# Shaping a nanobody against a DUF3006 protein

The site on this DUF3006 domain-containing protein from Eubacteriales poses a mixed chemical problem. Its strands present greasy side chains and polar backbone groups beside acidic residues, and a binder must accommodate them all while displacing water.

Target sequence: MKNLIIDRFESGFAICEGENGEFFGIDIKEVPQSAKEGSVLTINQEGQLTLNEEETKKRTQSIKGKMDKLKNKSRK

Starting nanobody (VHH): EVQLVESGGGLVQPGGSLRLSCAASGRTSSLRSMAWFRQAPGQEREFVAGILLSSGKSLYADSVRGRFTNSRDNSKNTLYLQMNSLRAEDTAVYYCAASRRYSGIIKLSDNDYDYWGQGTLVTVSS

Predicted complex (target, then binder):
Amino acid sequence: MKNLIIDRFESGFAICEGENGEFFGIDIKEVPQSAKEGSVLTINQEGQLTLNEEETKKRTQSIKGKMDKLKNKSRK
Amino acid sequence: EVQLVESGGGLVQPGGSLRLSCAASGRTSSLRSMAWFRQAPGQEREFVAGILLSSGKSLYADSVRGRFTNSRDNSKNTLYLQMNSLRAEDTAVYYCAASRRYSGIIKLSDNDYDYWGQGTLVTVSS
């Protein structure tokens, strides 16, 4: 199983980055409807995609916390 | 087993057009996607265009979008690349690649493609 991170949407594809920095174009019809930029998708060996909600939450919450701290620090 | 044979390369002036063909033979029913890559001398092989075989949907590299178009002939298992408004920087050996995995995915890197053709040379020069 591999985790893919949605980088952007382009020409009816989700452009995703894999764990090794590889890029993939995934037909948007194959992408769960709730997925958006920053969402983590898991692909199994049969090519089925699922939203990894736990990893997506972890990444989203971690990024938000870092940005909130940066906002507070950048006020000088 | 799948074999891919490219053809249609040649010498063309800037602003000209060429159409490349990639004929697939063998156990082609297992294929899920196909792509064109190119490699100029001294450079790494780069993605040009890809197509999902189930839907016919294509994705293009930014450098060729609007100038190059994928199409295919289902009865001949042949992928075409129409190249218009050619520029000197399009000079390269063009390779056809095919993958048996993931019906909804085009790989933008040249690793993990299952089959490759031997390439056809396109030279854009005045």
């Amino acid at each position: 199983m591999k985790n893919l991170i949605i980088d952007r949407f382009e020409s009816g594809f989700a452009i995703c980055e894999g764990e090794n920095g590889e890029f993939f174009g995934i037909d948007i019809k194959e992408v769960p409807q709730s997925a958006k930029e920053g969402s983590v998708l898991t692909i199994n060996q049969e090519g089925q995609l699922t939203l990894n909600e736990e990893e997506t939450k972890k990444r989203t919450q971690s990024i938000k916390g870092k940005m909130d701290k940066l906002k507070n620090k950048s006020r000088k | 087993e799948v074999q891919l044979v490219e053809s249609g390369g040649g010498l063309v002036q800037p602003g000209g057009s060429l159409r490349l063909s990639c004929a697939a033979s063998g156990r082609t029913s297992s294929l899920r996607s196909m792509a064109w890559f190119r490699q100029a001398p001294g450079q790494e092989r780069e993605f040009v265009a890809g197509i999902l075989l189930s839907s016919g949907k294509s994705l293009y590299a930014d450098s060729v979008r609007g100038r190059f178009t994928n199409s295919r002939d289902n009865s001949k298992n042949t992928l075409y690349l129409q190249m218009n408004s050619l520029r000197a920087e399009d000079t390269a050996v063009y390779y056809c690649a095919a993958s048996r995995r993931y019906s909804g995915i085009i790989k933008l890197s040249d690793n993990d493609y299952d089959y490759w053709g031997q390439g056809t040379l396109v030279t854009v020069s005045s």

All structures and binding effects here are computed, and only experiments could confirm them. Numbering runs sequentially along each chain, without an antibody scheme. Edits are always to the binder, and each variant is built on and compared with the running best, initially the starting design.

## The CDR2 face

What does L52R/K107M do? Predicted affinity falls. In CDR2, L52 rests against target F13 and D27, whereas arginine leaves them for a salt bridge with target E30. Position 107, in CDR3, touches target F24 either way. The new charge pair may not repay the lost packing, though either edit could be responsible.

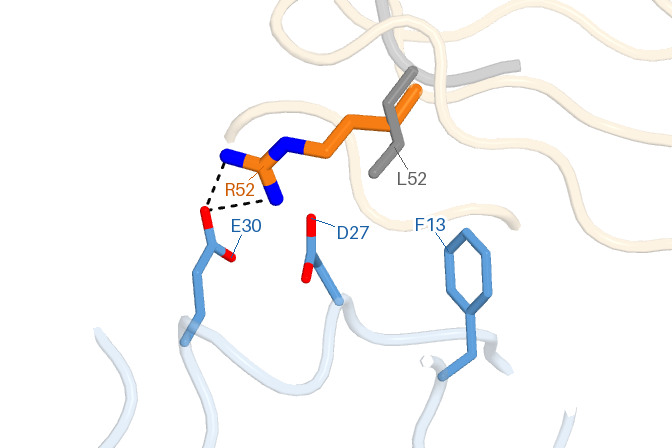
L52R near target F13, D27 and E30, with the old side chain gray, the new one orange and target residues blue. Throughout, dashed lines are the polar contacts of just the one model drawn; some don't hold up in repeat predictions, and the text doesn't count them.

How does K57A/S58R fare? Its predicted affinity is lower. K57 forms a salt bridge with target D27 and a hydrogen bond to the target's G12 backbone, while alanine keeps only contact with target F13. Position 58 merely grazes that ring before and after, so the lost lysine interactions are the likelier cause.

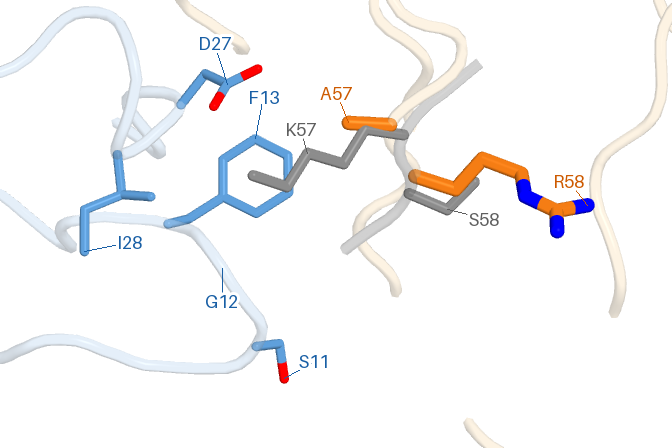
K57A and S58R beside target G12, F13 and D27.

## CDR3 along the target strand

What follows from I105D/L108Y? Predicted affinity falls sharply. I105 lies against target F24 and I26, and L108 against target F23 and F24. The variant cannot be placed reliably, so its contacts are unknown, but burying aspartate among hydrophobic groups would plausibly be costly.

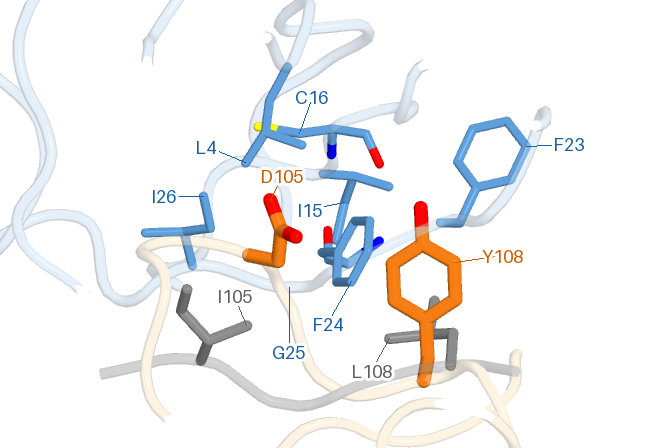
I105D and L108Y, overlaid on the earlier pose, near target F23, F24 and I26.

And G104Y/K107L? Predicted affinity is much higher, and this becomes the running best. Tyrosine keeps glycine's backbone hydrogen bond with target D27, adds packing against target I26, E30 and L49, and hydrogen-bonds to the target's G47 backbone. Position 107 stays on target F24. The ring appears to fill vacant space, although this variant alone cannot divide the credit.

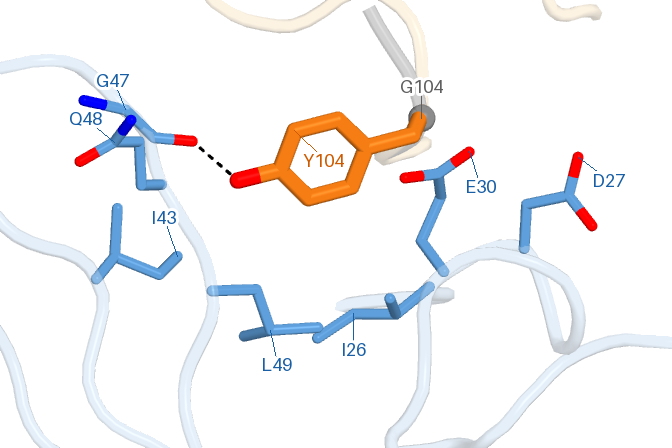
G104Y among target I26, D27, E30, G47 and L49.

## Around target F13

Where does L52F/Y104H lead? Predicted affinity is lower. F52 meets target F13 and D27 as leucine does. H104 retains both of tyrosine's hydrogen bonds but loses target I26 and L49, suggesting that a smaller, more polar ring covers this greasy patch less well.

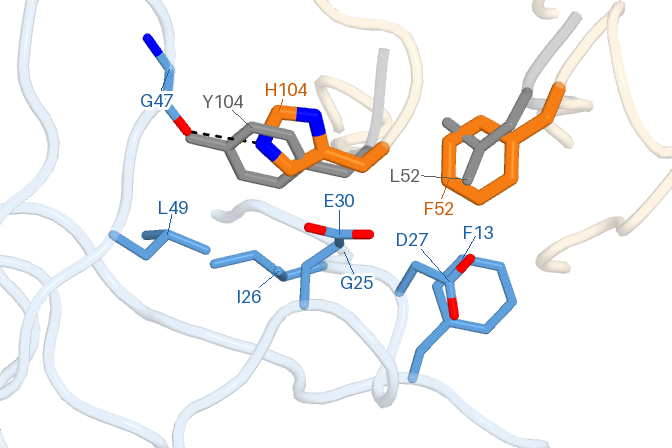
L52F and Y104H with target F13, I26, D27 and L49.

What comes of R101K/I106A? Predicted affinity falls steeply, and no dependable pose emerges. R101 sits near the like-charged target K2, and lysine preserves that charge. I106 leans on target F13 while pairing backbones with target G25, so trimming it may remove support for the strand pairing.

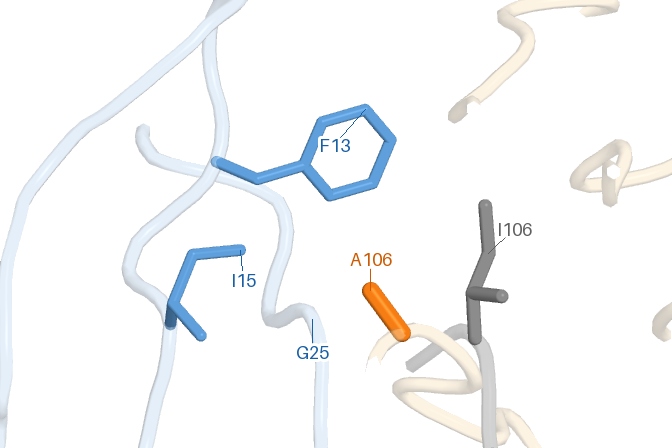
I106A, overlaid on the earlier pose, near target F13, I15 and G25.

How about L52Y/S54G, both in CDR2? Predicted affinity is far lower. L52 contacts target F13 and D27, while S54 has no lasting partner. Tyrosine might crowd the site and glycine might loosen the loop, but the variant's placement is too uncertain to tell.

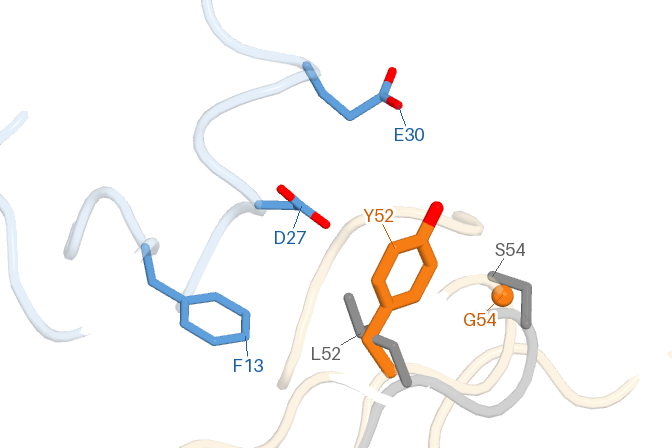
L52Y and S54G near target F13, D27 and E30.

What is the effect of L52M/L59M? Predicted affinity falls. M52 keeps target F13 and D27, and M59 keeps target F13 and I15 while also reaching G25. The contacts do not explain the decline, though flexible methionines may cost more to hold still than leucines.

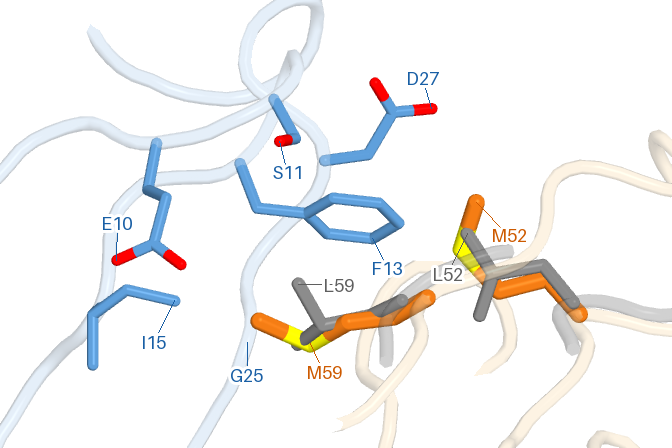
L52M and L59M beside target F13, I15, G25 and D27.

## The patch beside target E30

How does Y104F/L107K compare? Predicted affinity is about unchanged, so the running best stands. F104 loses the hydrogen bond to target G47 but keeps tyrosine's packing and adds target I43, while K107 still touches target F24. This variant differs from the start only by G104F, so an aromatic ring there is enough for the earlier gain, and the hydroxyl and L107 look dispensable.

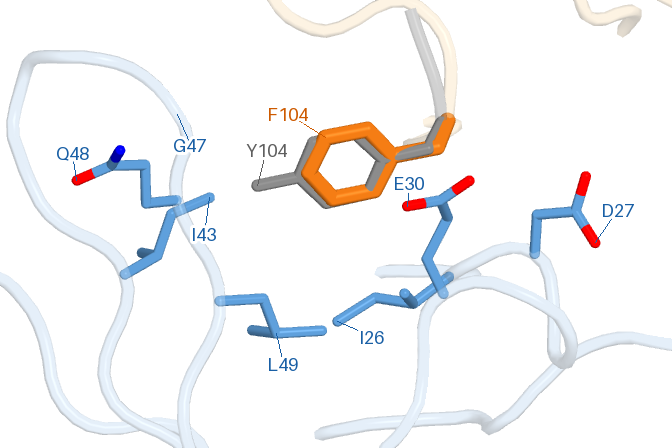
Y104F among target I26, E30, I43, G47 and L49.

What happens with K57H/Y104R? Predicted affinity falls a long way. H57 trades the salt bridge with target D27 for a hydrogen bond and loses the bond to target G12. R104 gains a salt bridge with target E30 but gives up target I26 and L49. That charge pair seems poor compensation for the combined losses.

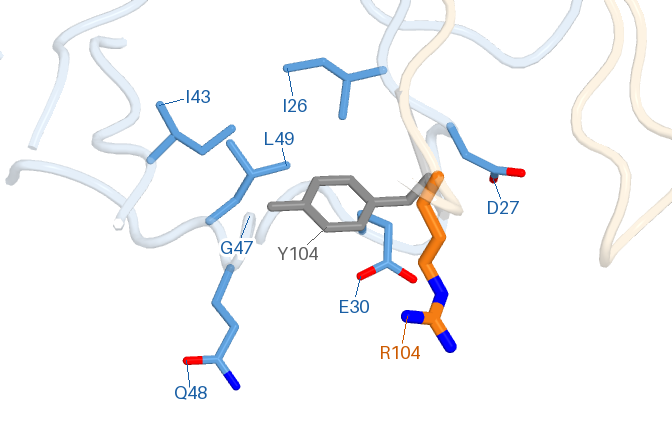
Y104R near target I26, D27, E30 and L49.

## The flanks of CDR3

What does R101K/D112Q bring? Predicted affinity rises, and both edits join the running best. Unlike arginine, K101 does not stay near target K2. D112 only skims target F24, whereas Q112 settles against target E22. Nearby, binder S109 gains contact with E22 and a hydrogen bond to the target's F23 backbone, and binder L108 reaches target I15.

Either edit may relieve charge repulsion, and neither is isolated. Since K101 is tolerated here, I106A is the likelier cause of the earlier fall with R101K/I106A.

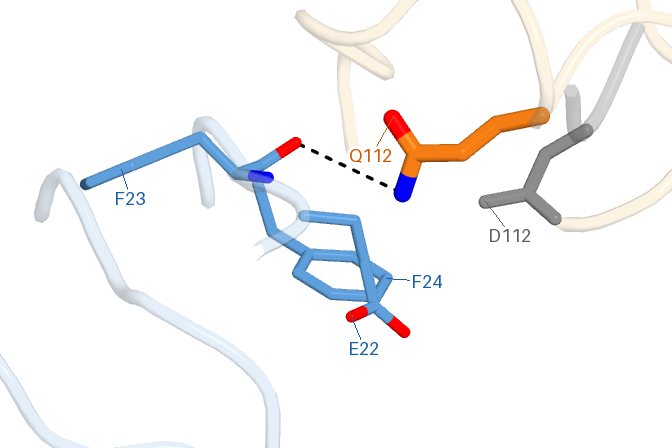
D112Q beside target E22, F23 and F24.

How does Y102R/I106P turn out? Predicted affinity is much lower. R102 loses tyrosine's contact with target I43, and P106 loses both target F13 and the backbone bond with target G25. The binder shifts, with its I105 taking over those two partners and its Y104 losing both hydrogen bonds. Proline has no backbone NH, which plausibly disrupts the strand pairing.

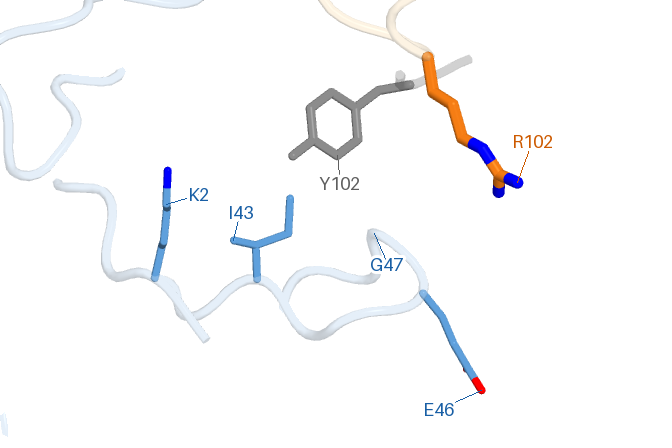
Y102R near target I43, E46 and G47.

And I105L/L108F? Predicted affinity falls sharply. L105 retains target F24 and I26, but F108 loses F24. Binder S109 also lets go of target E22 and F23, and binder Y104 of target I26. Both edits preserve hydrophobicity, so this stretch seems sensitive to shape as well.

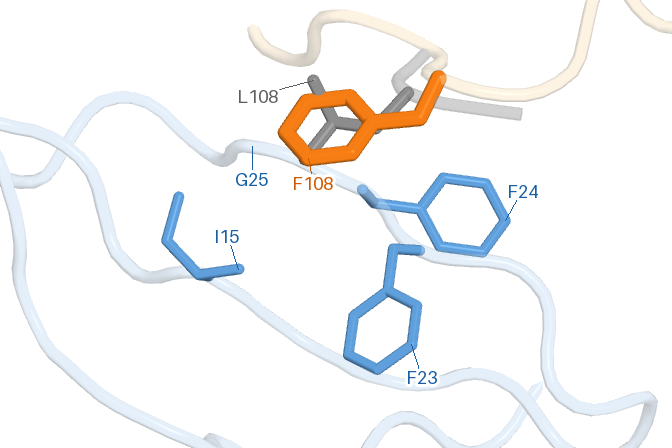
L108F with target I15, F23 and F24.

## Across both loops

What results from S58L/L59V? Predicted affinity is lower. Position 58 remains at the fringe, while the shorter V59 holds target F13 but loses I15. Binder L52 slips off target D27, and binder K57 loses its bond to target G12. A new hydrogen bond from binder R65 to target S11 apparently cannot offset the looser fit.

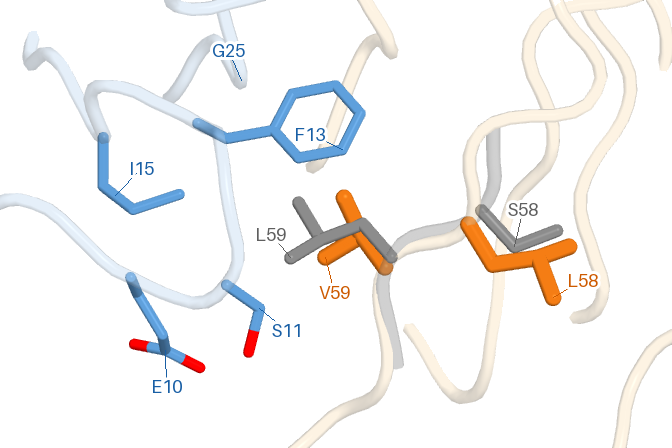
S58L and L59V near target S11, F13 and I15.

How does S58F/Y104T fare? Predicted affinity falls. F58, like serine, hardly meets target F13. T104 keeps the backbone bond with target D27 and contact with E30, but loses target I26, L49 and G47, probably for lack of reach. In CDR2, L52 again loses target D27 and K57 its bond to target G12, so both edits may contribute.

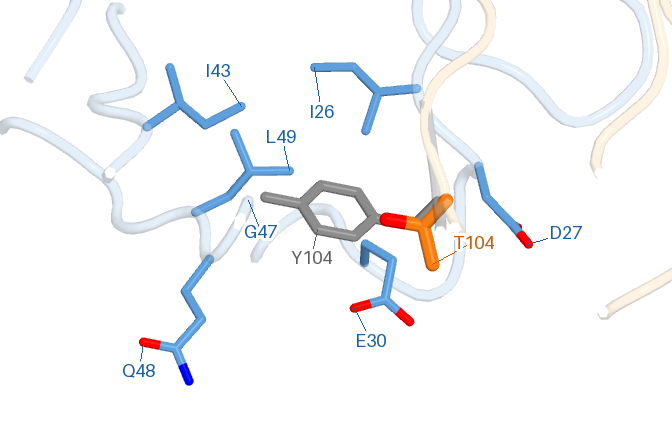
Y104T among target I26, D27, E30 and L49.

What does L59D/Y104L do? Predicted affinity is far lower, with no trustworthy pose. Aspartate would put a charge where L59 covers target F13 and I15, and leucine lacks the flat ring that spans target I26 and L49. Either could hurt.

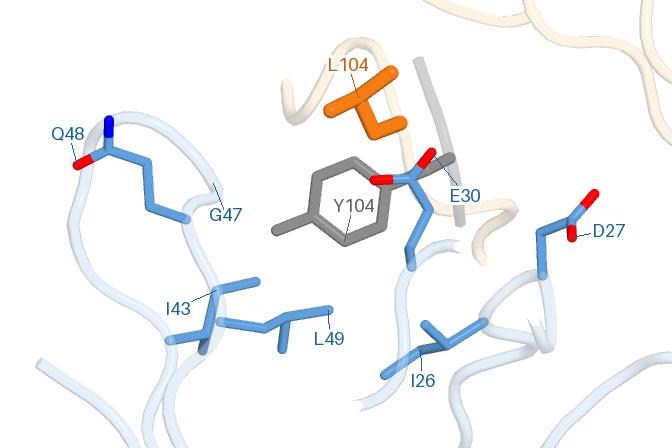
Y104L near target I26, E30 and L49.

Where does Y104K/L107R lead? Predicted affinity falls steeply. K104 forms a salt bridge with target E30 but abandons target I26, L49 and G47, while R107 stays on target F24. Binder L52 and L108 lose target D27 and I15, respectively. As with R104, charge appears to be a poor substitute for aromatic packing.

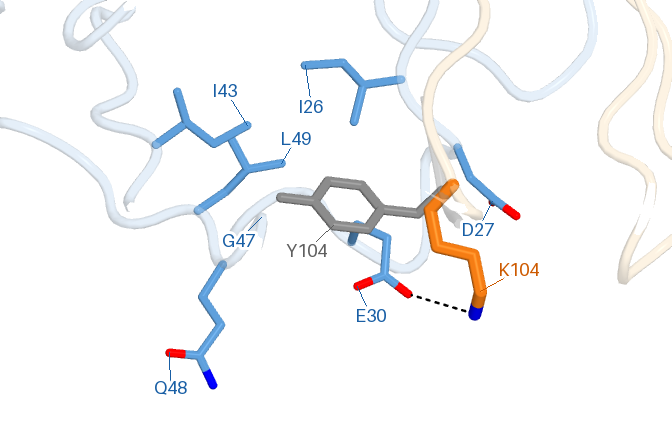
Y104K beside target I26, E30, G47 and L49.

## The whole interface

The overall best design carries R101K/G104Y/K107L/D112Q. Its predicted affinity is much higher than the starting design's, and its interface is modelled with confidence.

Final sequence: EVQLVESGGGLVQPGGSLRLSCAASGRTSSLRSMAWFRQAPGQEREFVAGILLSSGKSLYADSVRGRFTNSRDNSKNTLYLQMNSLRAEDTAVYYCAASRKYSYIILLSDNQYDYWGQGTLVTVSS

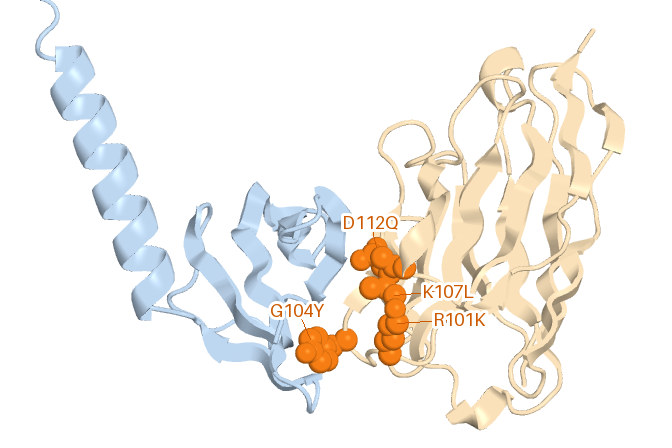
The final complex, with the target pale blue, the binder pale orange and side chains that differ from the start as orange spheres.

The predictions favor a CDR3 whose backbone at 104, 106 and 108 pairs with target D27, G25 and F23. The clearest side-chain preference is for tyrosine or phenylalanine at 104, covering target I26 and L49.

Other preferences rest on paired edits and are less certain. They favor aliphatic I105, I106 and L108 along the strand, leucines at 52 and 59 around target F13, and K57 opposite target D27. K101 together with a neutral Q112 suits the flanks, and position 107 accepts leucine or lysine.

The predictions argue against aspartate at hydrophobic positions 59 and 105, alanine or proline at 106, bulky rings at 52 and 108, and giving up packing for a salt bridge with target E30.